# Nanobody mutations against a RelE/ParE family toxin

The target was a type II toxin-antitoxin system RelE/ParE family toxin from Actinomycetota, or possibly one domain of it.

Target sequence: MTEAPWVLVVAGPARRAIDRLPERIALAVLDYLVGPLLENPQRVGTPLRGDLVGLHSSRVGAYGIVYEIDNRSRTIRVLYIDHRADIYRPR

Starting nanobody, numbered sequentially along the chain: DVQLVESGGGVVQPGGSLRLSCVASGYSSRRNVMGWYRQAPGKEREKVAHISGLGSLNYADSAKGRFTISRDESKNTVYLQMNSLRPEDTAAYYCRAFNRRDFEEYWGQGTLVTVSS

Predicted starting complex, target first:
């Protein structure tokens, strides 16, 4: 089994969300993204259902992180970061 | 532009020690994730250790107890102290940084570590 490193891509909306977070939370989110998520994206988080099938979510504090896992390119694309009450809305 | 320059590699005997340095320019090491990866011939690049933006230290199992990552923010430098080196530690060692400003990862060009009798 090949263990090539995953590549992290942060989409525009997620980048803007991180920029608006309080510094401590932004750092914790980034630590999660480049640590546990990149190390084993299939072991962490929760698959989403319905209109969000194919996506996954994780939590850092009160914030949800929505991302997709592309096994072909070994890329994790972070799509949204928001307070948990709002993160499951369709886009 | 962001650059990472590694140094400190070399040839050592088993049981020896080396300290790797990674100097960042165009990029503050403070509050960013920085770390060390290595790639042995014929193998995939693997994590060795990283230091988080909040200051937490993380080590691969192969590094625990032998390697120490640290950061000197005044010199914009991250270190990897490698003790009790073994032949299986032979690899090119790469510095990695994730820049929170542009959301891109950056890699240095690598420094070679050879552990041989």
């Amino acid at each position: 089994m090949t263990e090539a490193p995953w590549v992290l891509v942060v989409a525009g909306p997620a980048r803007r969300a991180i920029d608006r977070l309080p510094e401590r939370i932004a750092l914790a989110v980034l630590d999660y993204l480049v640590g546990p998520l990149l190390e084993n994206p299939q072991r962490v988080g929760t698959p989403l259902r319905g209109d969000l099938v194919g996506l996954h979510s994780s939590r850092v504090g009160a914030y949800g992180i929505v991302y997709e896992i592309d096994n072909r390119s070994r890329t994790i694309r972070v799509l949204y970061i928001d307070h948990r009450a709002d993160i499951y809305r369709p886009r | 532009d962001v650059q990472l320059v590694e140094s400190g590699g070399g040839v050592v005997q088993p049981g020896g020690s080396l300290r790797l340095s990674c100097v960042a320019s165009g990029y503050s090491s403070r509050r960013n994730v920085m770390g060390w990866y290595r790639q042995a011939p014929g193998k995939e690049r693997e994590k060795v250790a990283h230091i988080s933006g909040l200051g937490s230290l993380n080590y691969a199992d192969s590094a625990k107890g032998r390697f120490t990552i640290s950061r000197d923010e005044s010199k914009n430098t991250v270190y990897l102290q490698m003790n009790s080196l073994r032949p299986e530690d032979t690899a090119a060692y790469y510095c990695r940084a994730f820049n929170r400003r542009d959301f891109e990862e950056y890699w240095g060009q690598g420094t070679l570590v050879t552990v041989s009798s």

All structures and effects described here came from computation, and none was measured by experiment.

## R31I and L54G

The short version for R31I with L54G: worse predicted binding. The nanobody lost a positive charge in CDR1 and a side chain in CDR2. Neither this mutant nor the starting design could be placed reliably on the toxin, so contacts offered no explanation. The starting design remained the parent, meaning the best design so far.

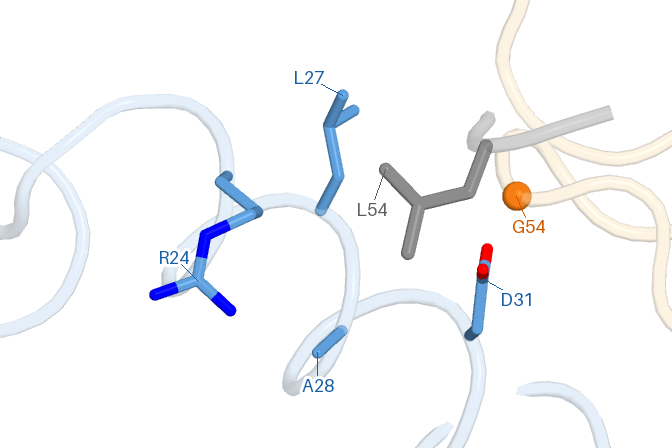
L54G near target R24, L27, A28 and D31, with the old side chain in gray, the new one in orange and target residues in blue. Throughout, dashed lines are the polar contacts of just the one model drawn; the text follows the consensus of the predictions, so the two can differ.

## F98A

The predicted affinity flag for F98A pointed down. Replacing this CDR3 aromatic ring with a methyl group removed hydrophobic surface, but with no dependable pose, the loss could not be tied to any toxin residue. The parent stayed.

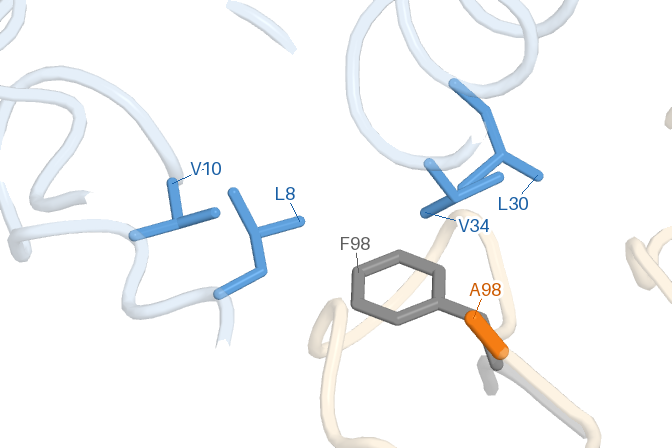
F98A with target L8, V10, L30 and V34.

## F98L

As a result of F98L, predicted affinity decreased. Leucine kept more hydrophobic bulk than alanine had, yet it too fell short of phenylalanine. That hinted at a preference for the ring, though the pose was still uncertain. F98 was retained.

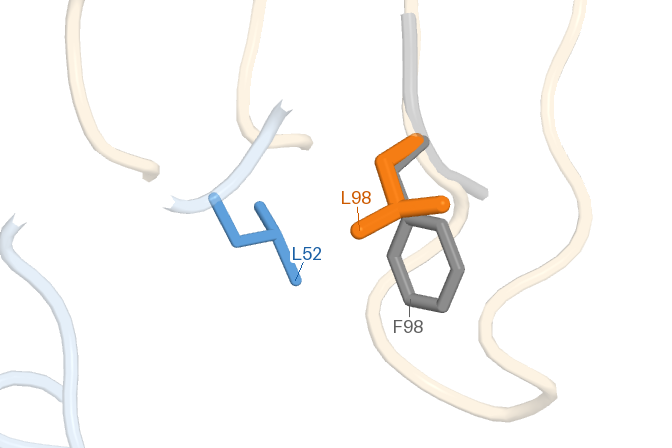
F98L with target L52, the old binder overlaid on the new pose.

## L54Y

In short, L54Y was predicted to weaken binding. It put a larger aromatic side chain with a polar tip into CDR2. Neither version docked convincingly, so the cause was unclear, and the parent kept its leucine.

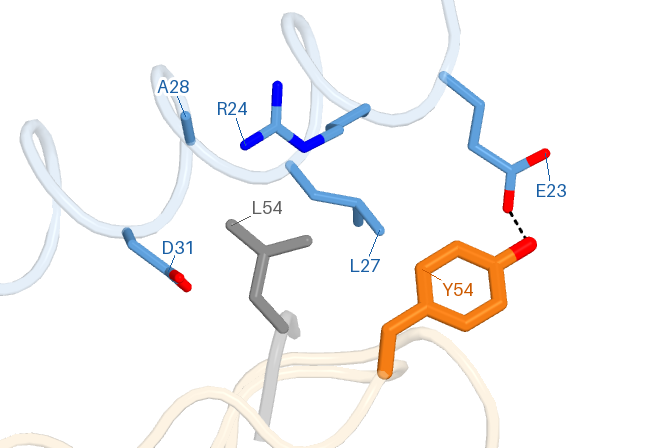
L54Y with target E23, R24, L27, A28 and D31.

## F103Q

F103Q was flagged for lower predicted affinity. A flexible, polar amide replaced a rigid, hydrophobic ring in CDR3. No trustworthy binding mode emerged to explain the result, and the mutation was dropped.

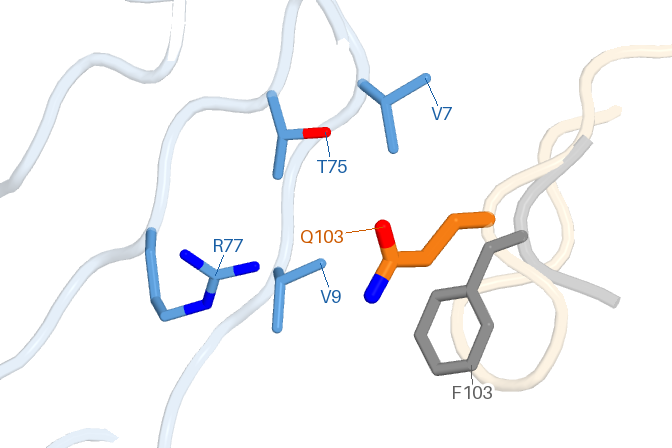
F103Q with target V7, V9, T75 and R77, the old binder overlaid on the new pose.

## R100L

With R100L, modelled affinity fell. Leucine could offer hydrophobic packing in CDR3 but could not form salt bridges as arginine can. Whether that mattered was impossible to tell from such uncertain poses. R100 stayed.

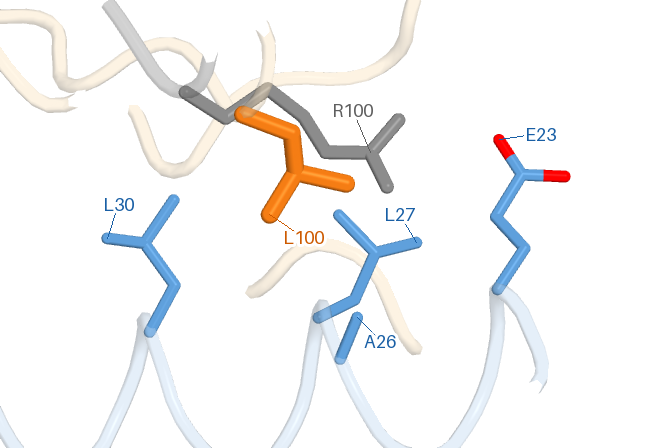
R100L with target E23, A26, L27 and L30.

## R31F

The verdict on R31F: binding was expected to worsen. This time the CDR1 arginine was changed on its own, to an uncharged aromatic residue. The nanobody still had no settled position on the toxin, and the parent was unchanged.

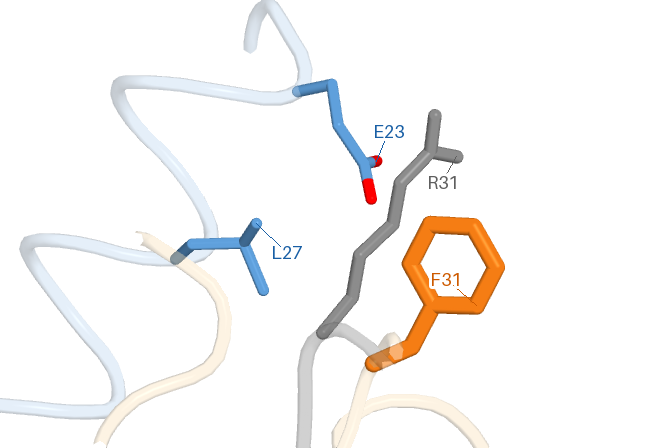
R31F with target E23 and L27.

## R96E and D102E

For R96E with D102E, the predicted affinity flag was down. One mutation reversed a charge at the base of CDR3, while the other lengthened an acidic side chain. Their effects could not be separated or traced to reliable contacts, and both were discarded.

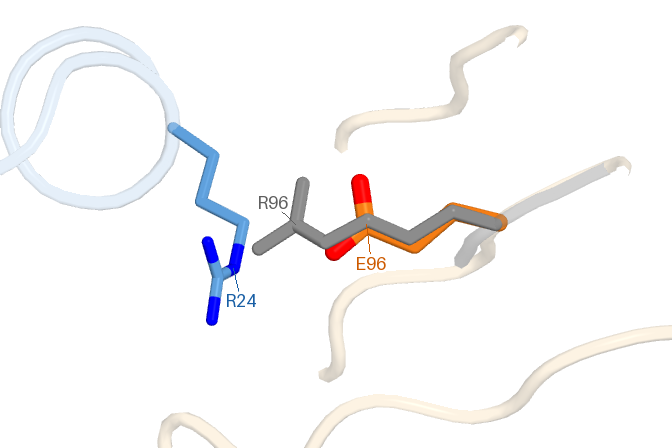
R96E with target R24, the old binder overlaid on the new pose.

## D102Q and E104Y

As a result of D102Q and E104Y, computed affinity dropped. Together they replaced two negative charges in CDR3 with an amide and a phenol. The less acidic loop still found no convincing pose, and neither mutation was kept.

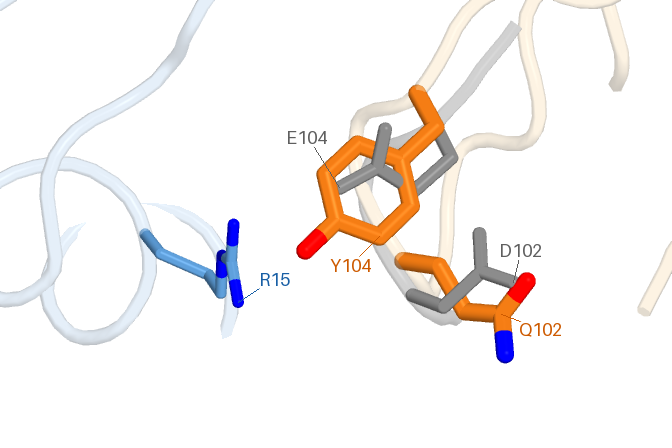
D102Q and E104Y with target R15.

## R96S

The short version for R96S: weaker predicted binding. Small, neutral serine gave up the reach and charge of the CDR3 arginine. Both mutants lacking R96 had now fared worse, although neither had a pose firm enough to show why. The parent stayed.

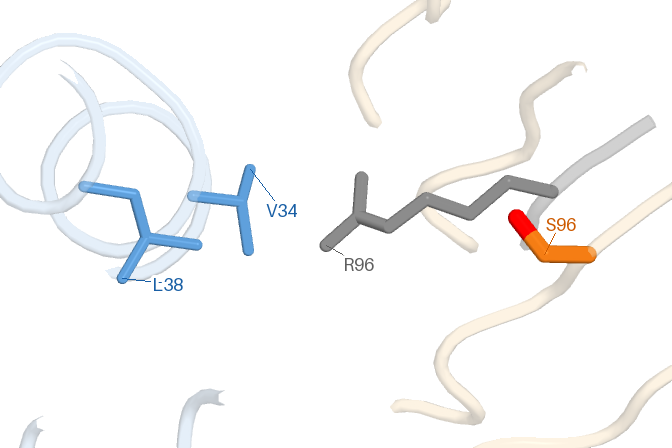
R96S with target V34 and L38.

## R31W and L54Y

The pairing of R31W and L54Y drew a downward flag for predicted affinity. Large aromatics in both CDR1 and CDR2 left the binding mode unresolved. L54Y had already fared worse alone, so tryptophan could not be singled out for blame. Neither was carried forward.

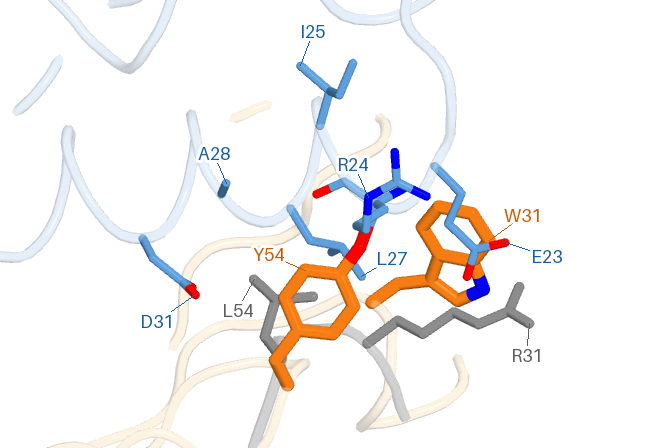
L54Y and R31W with target E23, R24, I25, L27, A28 and D31.

## F103Y

As a result of F103Y, predicted affinity increased sharply. The parent had lacked a reliable pose, but with one added hydroxyl in CDR3, the nanobody settled into a defined position. Y103 packed against the toxin's V10, R15, I18 and L30 and formed a hydrogen bond to its D19.

Tyrosine seemed to suit this site because its ring could cover hydrophobic side chains while its tip reached a neighboring carboxylate. Phenylalanine had offered only the ring, and glutamine polarity without the ring. This mutant became the parent.

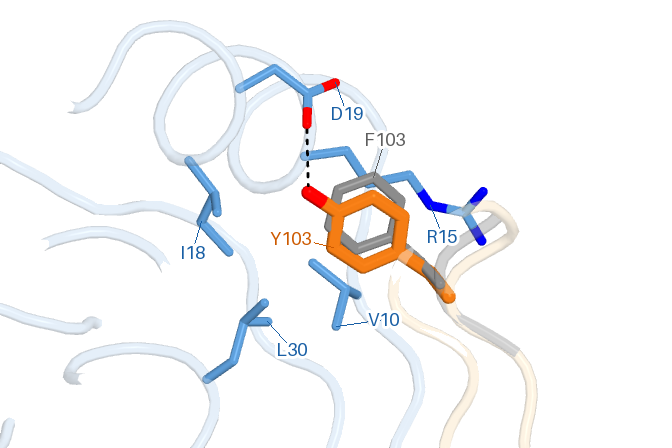
F103Y with target V10, R15, I18, D19 and L30.

## G53A

In short, G53A was predicted to improve binding. The CDR2 glycine had made a backbone hydrogen bond to the toxin's D31. Alanine preserved that bond and added packing against L27 on the same target helix, while framework E46 lost its contact with the toxin's T2.

The new methyl group plausibly filled a small space beside the leucine, and it may also have made the loop less flexible. G53A joined F103Y in the parent.

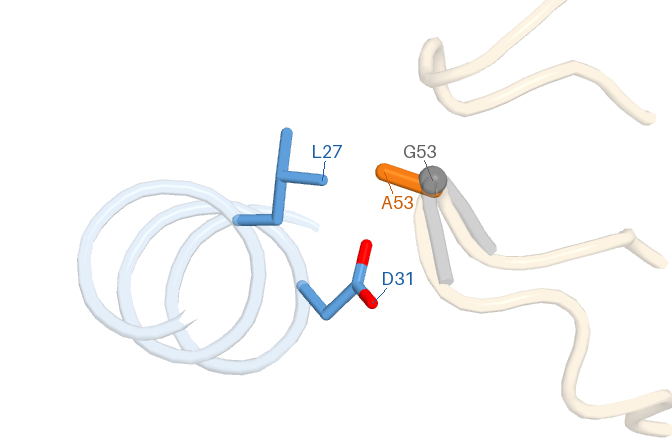
G53A with target L27 and D31.

## Y103F

The predicted affinity flag for Y103F pointed down. This reversion removed the CDR3 hydroxyl from a parent that now carried A53. Phenylalanine still packed against the toxin's V10, I18 and L30, but the hydrogen bond to D19 and the contact with R15 disappeared.

The ring alone was evidently enough to occupy the hydrophobic patch in this background, so tyrosine's advantage probably lay at the patch's polar edge. Y103 was retained.

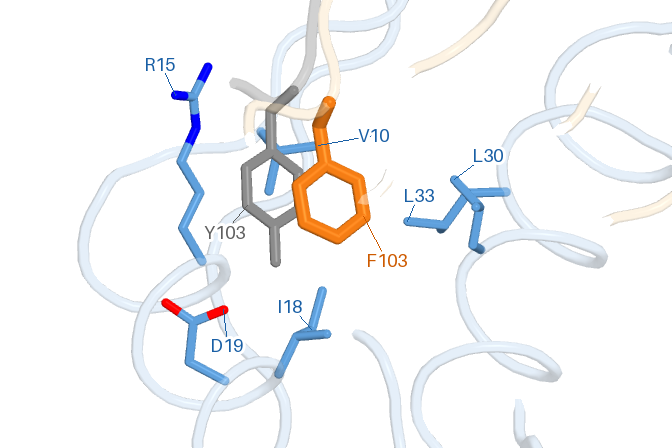
Y103F with target V10, R15, I18, D19, L30 and L33.

## R31A and E105V

As a result of R31A and E105V, predicted affinity rose. In CDR1, R31 had packed against the toxin's E23 and L27 and formed a salt bridge with E23, whereas alanine made no consistent contact. In CDR3, E105 had made no lasting contact, and valine only grazed the toxin's L8, V34 and L38.

The interface also shifted elsewhere. Nanobody N32 gained packing against target L30, and R96 both packed against target V34 and formed a hydrogen bond to its backbone. Framework Y37 and E44 lost contacts with the toxin's P5 and A4, respectively, and S52 in CDR2 lost a hydrogen bond to its D31.

Removing a carboxylate near hydrophobic residues may have helped, or the shorter residue at 31 may have let the loops settle differently. Neither mutation was tested alone, so neither could take the credit. Both entered the parent.

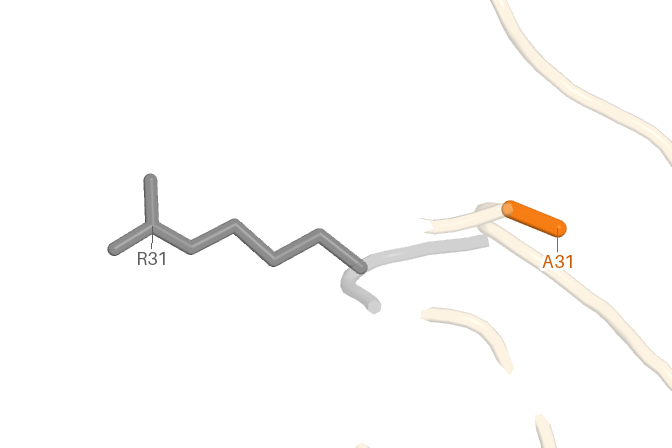
R31A, with the old binder overlaid on the new pose and no target residue close enough to be drawn.

## V33T

The short version for V33T: worse modelled binding. The CDR1 valine had packed against the toxin's V34. Threonine, similar in shape, kept that contact and added a hydrogen bond to target D31, and framework Q39 picked up a contact with target T2.

However, nanobody N32 lost its packing on target L30, L54 lost its backbone hydrogen bond to target D31, and F98 came away from target L8. The new hydroxyl may have won its bond at the cost of the surrounding fit. The parent kept V33.

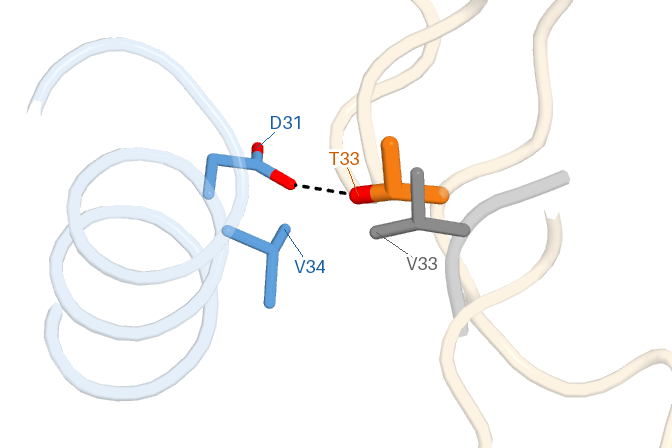
V33T with target D31 and V34.

## The best design

The best design carried R31A, G53A, F103Y and E105V. Its predicted binding was far better than that of the starting nanobody, and its interface was modelled with confidence.

Final sequence: DVQLVESGGGVVQPGGSLRLSCVASGYSSRANVMGWYRQAPGKEREKVAHISALGSLNYADSAKGRFTISRDESKNTVYLQMNSLRPEDTAAYYCRAFNRRDYEVYWGQGTLVTVSS

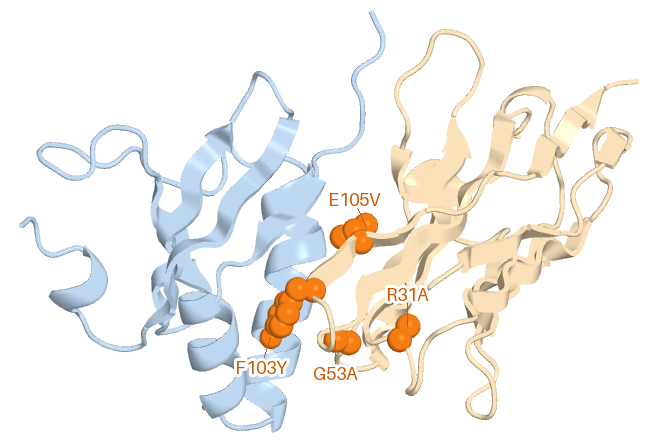
The whole final complex, with the target in pale blue, the binder in pale orange and side chains that differ from the start as orange spheres.

## What this target wants from a binder

The predictions favored hydrophobic coverage of the toxin's L27, L30 and V34 and the nearby L8, V10 and I18, with polar partners for the acidic residues around them.

In CDR3, the clearest preference was tyrosine at 103, against target V10, R15, I18 and L30. Its hydrogen bond to D19 was not evident in the final model, where R100 formed salt bridges with target D19 and E23. The ring of F98 covered target L8, L30 and V34, and R96 reached the backbone of V34. Replacing F98, R96 or R100 fared worse, though only in designs with uncertain poses.

In CDR2, the models favored alanine at 53 and retained leucine at 54, both packing on target L27 and bonding to D31 through their backbones. In CDR1, they favored nonpolar valine at 33 against target V34, with N32 beside target L30. Alanine at 31 and valine at 105 were supported only as a pair. The framework also took part, though it was never mutated: K47 formed a salt bridge with target E39, R45 and W107 packed on target P5, and E44 sat near the like-charged target E3.

The predictions argued against removing the ring or hydroxyl at 103, placing threonine at 33 and, more tentatively, adding bulky hydrophobic residues at 31 or tyrosine at 54. They also cautioned against judging a design by a single bond, since one mutant improved while losing a salt bridge and another declined while gaining a hydrogen bond.